# Fitting a helical minibinder to the loops of a CHRD domain

How does a helix hold on to a surface made mostly of loops? This site, on a CHRD domain-containing protein from Burkholderiales, offered exposed hydrocarbon side chains, backbone groups and an acidic residue. A binder had to cover the nonpolar parts without depriving polar atoms of partners.

Target sequence: MLTACSGGGALSSNTLTASLNGAQEIPPNASAATANGMATVDMATQVLTATVTSTGMAGTAAHIHNGAPGTNGPVVFPLTETPAGSGRWSTTVTLSGEELHLLQSGNYYFNIHSLIFPNGEIRGQIMARQPTRGGY

Starting binder, 73 residues: SKRTLREVAIALVRAGPSAAMIERLAPQFAELKAQLKPGEDRVSKDEVRRAMSFYLPKKERRTALRVLERLFQ

In silico complex, binder last:
């Protein structure tokens, strides 16, 4: 008897995550707010679905920016808060080849703005899941 | 009574201001923060109201004042 586990091998998607806090802002801040971000790319279509869920703040805007860790960079994609005031931000966009490359190389970050921090209260780089074994 | 700048900011944003209203409020908060003594993070209703009165159109000012009245009860 052959037993086969057909796991998610049929999915052609790539998932990246982010942990947002004030310490990653430039300049850093001491905000206690945090957020978790996720970016899933369908590799066949290059459609990105990005979500960020924040706590401890009321965001005025959220974006994906192009910038390496420790640098500030331009807005690439705005996110929409749905429902308004929920702290849940999302976007769906089709990526160019260059945009996909920048995302996968860790050059994109989420940023959430607030009234007190109009240039950004919390920030996190969008990174591929780190392997737990052999990851150095 | 007093509230933190953060409490005031959260209350104003949760009232659902337009993007234009947000743009006008941000410099008012920066100016208000700059006028506080080092280490101070609390403001009175009157301090916030005065900071806002020069920068908001009438309708937006009414919205902001309603929020402040509720917050500072």
């Amino acid at each position: 008897m052959l037993t086969a586990c057909s796991g998610g091998g049929a999915l052609s998607s790539n998932t990246l995550t982010a942990s947002l806090n004030g310490a990653q802002e430039i300049p850093p801040n001491a905000s206690a707010a945090t957020a978790n971000g996720m970016a899933t790319v369908d590799m066949a279509t290059q459609v990105l679905t990005a979500t960020v869920t924040s706590t401890g703040m009321a965001g005025t805007a959220a974006h994906i920016h192009n910038g390496a860790p420790g640098t500030n960079g331009p807005v690439v994609f705005p996110l929409t808060e749905t429902p308004a005031g929920s702290g849940r931000w999302s976007t769906t966009v089709t990526l160019s080849g260059e945009e996909l490359h920048l995302l996968q190389s860790g050059n994109y970050y989420f940023n959430i703005h607030s009234l007190i921090f109009p240039n950004g209260e919390i920030r996190g780089q969008i990174m591929a899941r780190q392997p737990t074994r052999g990851g150095y | 009574s007093k509230r933190t700048l953060r409490e005031v900011a959260i209350a104003l944003v949760r009232a659902g201001p337009s993007a234009a209203m947000i743009e006008r409020l941000a410099p008012q908060f920066a100016e208000l923060k700059a006028q506080l003594k080092p280490g101070e993070d609390r403001v009175s209703k009157d301090e916030v109201r005065r900071a806002m009165s020069f920068y908001l159109p009438k309708k937006e000012r009414r919205t902001a004042l309603r929020v402040l009245e509720r917050l500072f009860q």

Helices 1 and 2 of the binder faced two target loops, Gly56–Gly59 and Leu115–Pro118, along with the strand residues Thr60 and Glu121. All structures and binding effects here were computed with a model, and none was measured. Every trial made two swaps in the binder and was compared with the running best.

## The binder's N-terminal end and the target's Gly56 loop

Trial 1 changed arginine 3 to glutamate and glutamine 35 to lysine, for a large predicted loss. Neither original residue, in the opening loop and helix 2 respectively, touched the target steadily, yet the variant could not be placed reliably. The contacts did not explain this.

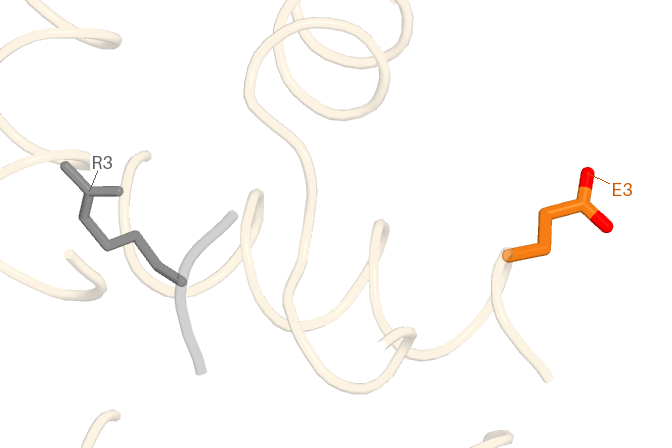
Arginine 3 to glutamate on the earlier pose, with old side chains gray, new ones orange and target residues blue, though none is near enough to draw here. The close-ups each come from a single predicted structure, whose polar contacts are dashed; only those that persist from model to model count as bonds in the text.

In trial 2, arginine 6 to glutamine and isoleucine 10 to methionine brought a predicted gain. On helix 1, Gln6 kept the hydrogen bond to the target's Gly56 backbone, replaced the Glu121 salt bridge with a hydrogen bond, and rested against Met57 and Ile116. Ile10 had covered only target Ala58, whereas Met10 also reached Gly56 and Met57, plausibly through its longer, flexible chain. Both swaps entered the running best.

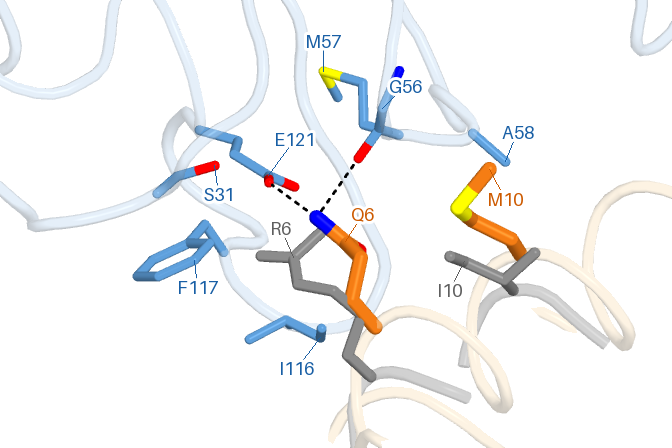
Arginine 6 to glutamine and isoleucine 10 to methionine, with target Gly56, Met57, Ala58 and Glu121.

## Along the two contact helices

Trial 3, alanine 26 to arginine with arginine 61 to glutamine, was strongly disfavored by the calculation. On helix 2, Ala26 had grazed target Leu115, while Arg26 lay against Pro118, perhaps an awkward place for a charge. Binder Gln6 also lost target Met57. Position 61, on helix 4, made no lasting contact in either form.

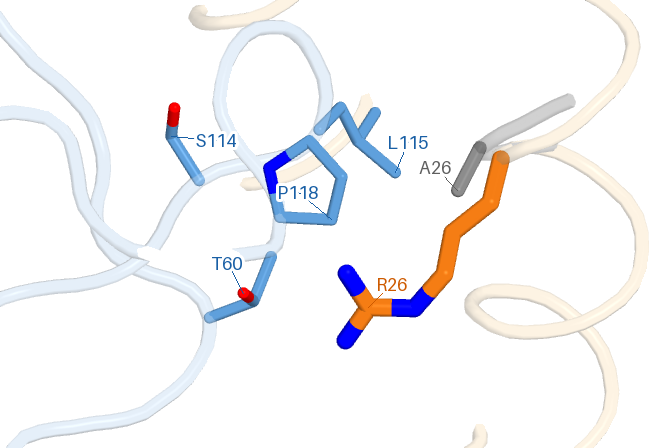
Alanine 26 to arginine, near target Thr60, Leu115 and Pro118.

Trial 4 combined arginine 14 to asparagine with leucine 25 to glutamine. Predicted affinity was far lower, and the binding geometry became uncertain. Binder Arg14 had only brushed the target, but Leu25 had covered target Leu115, so an amide replacing hydrocarbon there was the likelier cause.

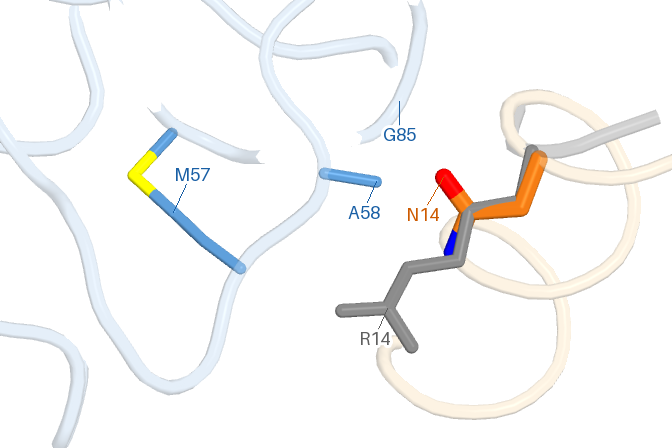
Arginine 14 to asparagine, beside target Met57, Ala58 and Gly85.

With glutamine 6 to leucine and phenylalanine 29 to tyrosine, trial 5 was expected to reduce affinity sharply. No dependable pose emerged. Leucine could not supply Gln6's hydrogen bonds to target Gly56 and Glu121, and tyrosine added a hydroxyl to a ring that had leaned on target Leu115. Either could have mattered.

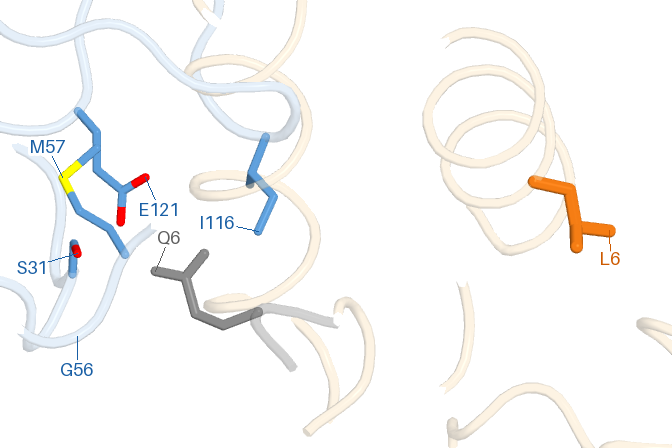
Glutamine 6 to leucine on the earlier pose, with target Gly56, Met57 and Glu121.

Threonine 4 to serine and methionine 10 to arginine gave a steep predicted loss in trial 6, leaving the binder's placement in doubt. Its Thr4 had made no steady contact. Met10 had spanned target Gly56–Ala58, where a charged tip would probably have lacked a partner.

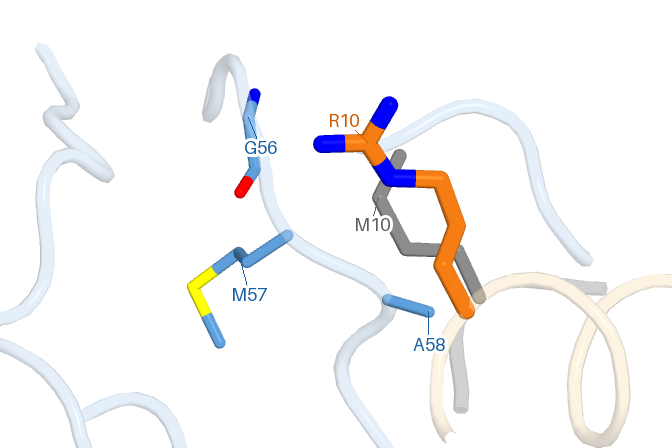
Methionine 10 to arginine, against target Gly56, Met57 and Ala58.

Trial 7 changed glutamine 28 to leucine and phenylalanine 29 to valine, and predicted affinity was higher. Binder Val29 touched both Leu115 and Ile116 of the target, where Phe29 had reached only Leu115. The smaller side chain may have let helix 2 settle differently, since its Lys33 traded contact with target Phe117 for a hydrogen bond to the Ile116 backbone. Leu28 stayed clear of the target but could have stabilized the helix. Both swaps were carried forward.

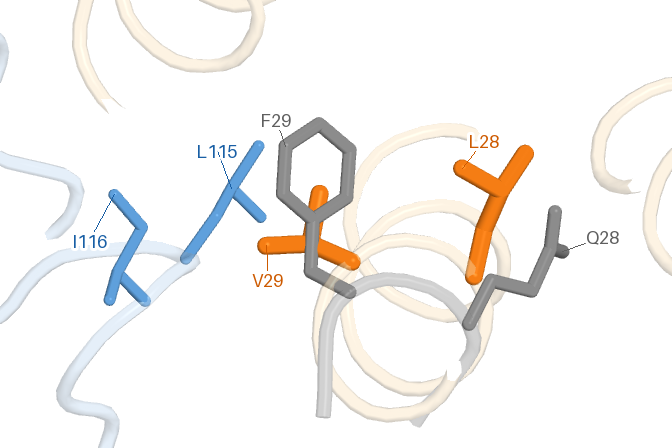
Phenylalanine 29 to valine and glutamine 28 to leucine, with target Leu115 and Ile116.

## The target's Ile116 and Glu121

Trial 8 paired leucine 5 to aspartate with isoleucine 22 to leucine. The calculation heavily disfavored it and found no convincing arrangement. Binder Leu5 had rested on target Ile116, an unlikely neighbor for a carboxylate. The subtler swap on helix 2 reshaped the side chain covering target Thr60, and its share remained unknown.

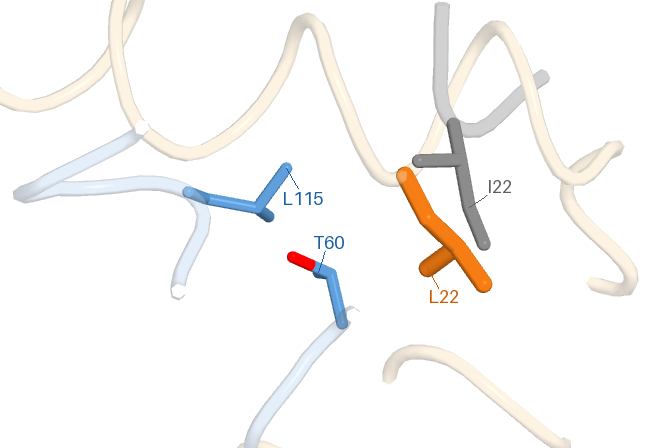
Isoleucine 22 to leucine on the earlier pose, near target Thr60 and Leu115.

Glutamine 6 to arginine and alanine 26 to isoleucine, in trial 9, were together expected to enhance affinity. Arg6 restored the salt bridge to target Glu121 and kept the Gly56 and Ile116 contacts, though not Met57. Ile26 met target Pro118 with a nonpolar side chain, a reasonable match for the proline ring. Although binder Lys33 lost its hydrogen bond, this pair joined the running best.

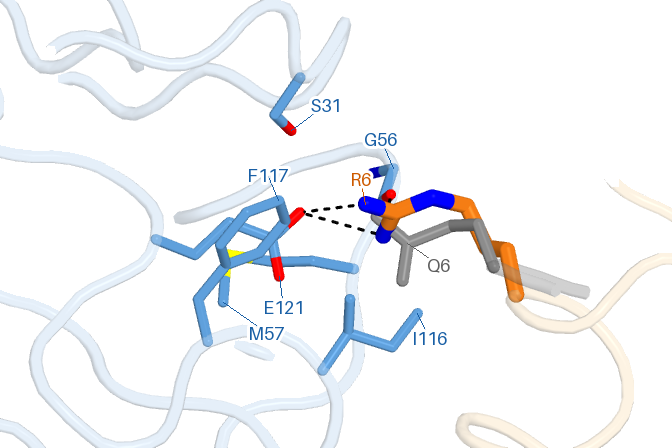
Glutamine 6 to arginine, with target Gly56, Ile116 and Glu121.

Trial 10 introduced valine 13 to glutamine and valine 29 to tyrosine, at a large predicted loss and without a trustworthy pose. The valines had together covered target Ala58, Thr60, Leu115 and Ile116. Both replacements were bigger and more polar, which probably suited that surface poorly.

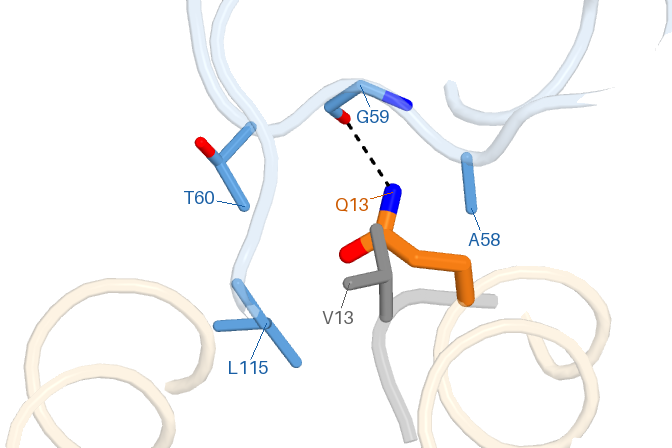
Valine 13 to glutamine, among target Ala58, Gly59, Thr60 and Leu115.

Predicted affinity fell sharply in trial 11, with arginine 6 to glutamate and leucine 25 to glutamate. The complex could not be modelled confidently. Binder Glu6 would have faced the like charge of target Glu121, and Glu25 would have put a carboxylate against target Leu115.

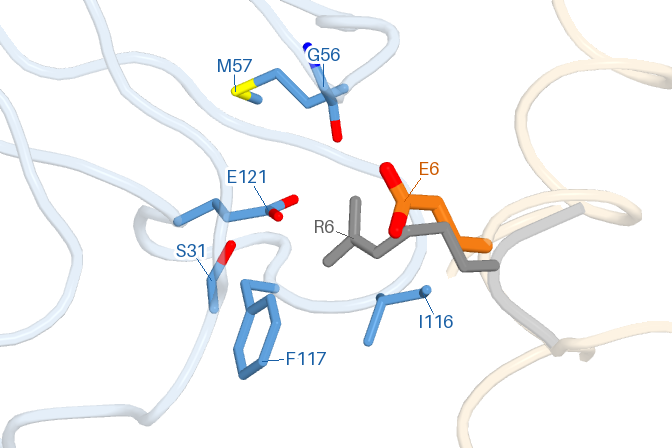
Arginine 6 to glutamate on the earlier pose, with target Gly56, Ile116 and Glu121.

Trial 12, leucine 5 to alanine with valine 29 to threonine, produced another large predicted loss and an unresolved pose. Binder Leu5 by then only skimmed target Ile116. Threonine matched valine's shape but exchanged a methyl for a hydroxyl, suggesting that target Leu115 and Ile116 preferred pure hydrocarbon, though neither swap was tested alone.

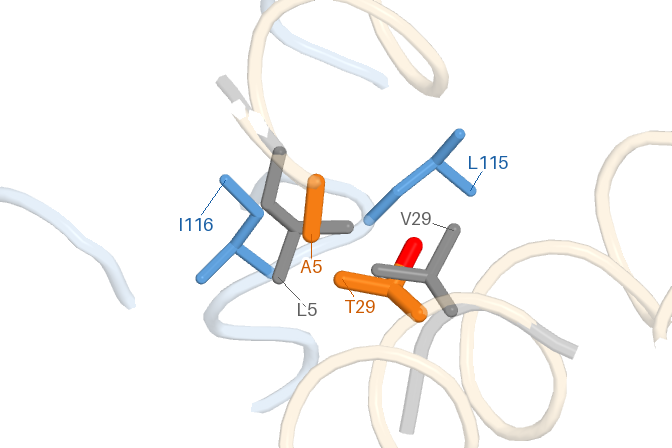
Valine 29 to threonine and leucine 5 to alanine on the earlier pose, by target Leu115 and Ile116.

## Around the target's Ala58, Thr60 and Leu115

In trial 13, valine 13 to tyrosine and isoleucine 26 to phenylalanine were strongly disfavored by the calculation. Both rings extended their reach on the target, Tyr13 adding Gly59 and Phe26 adding Thr60 and Leu115. However, binder Ile22 lost its contact with Thr60, so the extra bulk may have disturbed the existing fit.

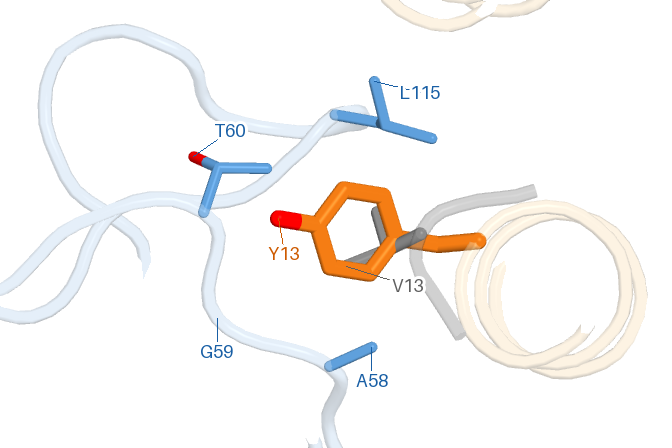
Valine 13 to tyrosine, with target Ala58, Gly59, Thr60 and Leu115.

Trial 14 changed methionine 10 to leucine and leucine 25 to methionine, and predicted affinity was much lower. Binder Met25 still covered target Leu115, but Leu10 reached only Ala58, as isoleucine had. This hinted that methionine's reach along the target loop mattered.

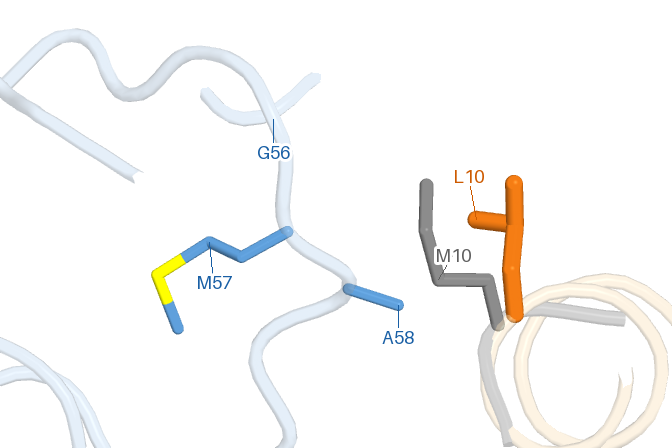
Methionine 10 to leucine, beside target Gly56, Met57 and Ala58.

Leucine 12 to valine and isoleucine 22 to methionine led to a predicted loss in trial 15. Binder position 12 grazed target Leu115 either way, while Met22 kept target Thr60 and added Leu115. The contacts offered no clear reason for the decline.

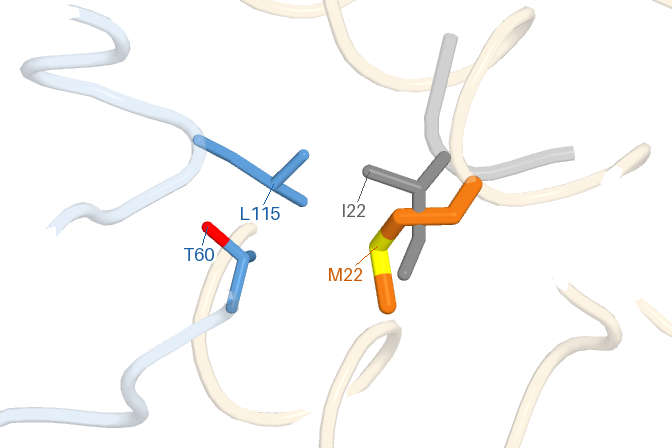
Isoleucine 22 to methionine, with target Thr60 and Leu115.

Trial 16, alanine 9 to valine with isoleucine 22 to tyrosine, was expected to reduce affinity greatly. Val9 touched target Leu115 and Ile116 as alanine had, but Tyr22 no longer held Thr60. Binder Val13 and Ile26 also lost target Leu115 and Pro118, respectively, suggesting that the larger side chains had pushed the surfaces apart.

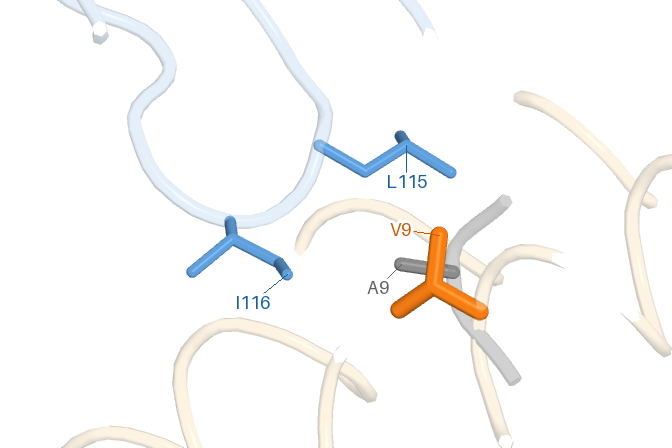
Alanine 9 to valine, against target Leu115 and Ile116.

## The whole interface

The best design came from trial 9. It differed from the start at Met10, Ile26, Leu28 and Val29, with a confidently modelled interface and far higher predicted affinity.

Final binder: SKRTLREVAMALVRAGPSAAMIERLIPLVAELKAQLKPGEDRVSKDEVRRAMSFYLPKKERRTALRVLERLFQ

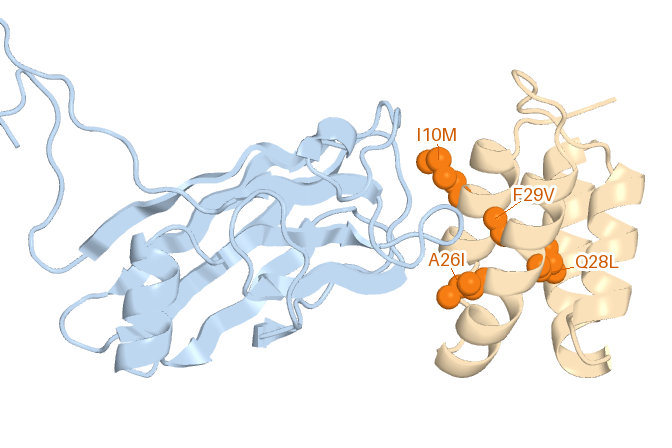
The final complex, with the target pale blue, the binder pale orange and side chains differing from the start as orange spheres.

Because swaps came in pairs, individual preferences remained inferences. On helix 1, the predictions favored a hydrogen-bond donor at position 6 for target Gly56 and Glu121, arginine in the best design though glutamine also served. They favored methionine at 10 along target Gly56–Ala58, and small nonpolar Ala9 and Val13 by target Leu115. On helix 2, they favored branched hydrocarbons: Ile22 on target Thr60, Leu25 on Leu115, Ile26 on Pro118, and Val29 on Leu115 and Ile116.

The predictions argued against an acid facing target Glu121, polar or charged groups on the nonpolar patch, and aromatic rings at binder positions 13, 22, 26 and 29. Extra contacts alone were no guide: binder Lys33 regained its hydrogen bond in the disfavored trials 13, 15 and 16. What the calculation favored was a close aliphatic fit beside a satisfied polar anchor.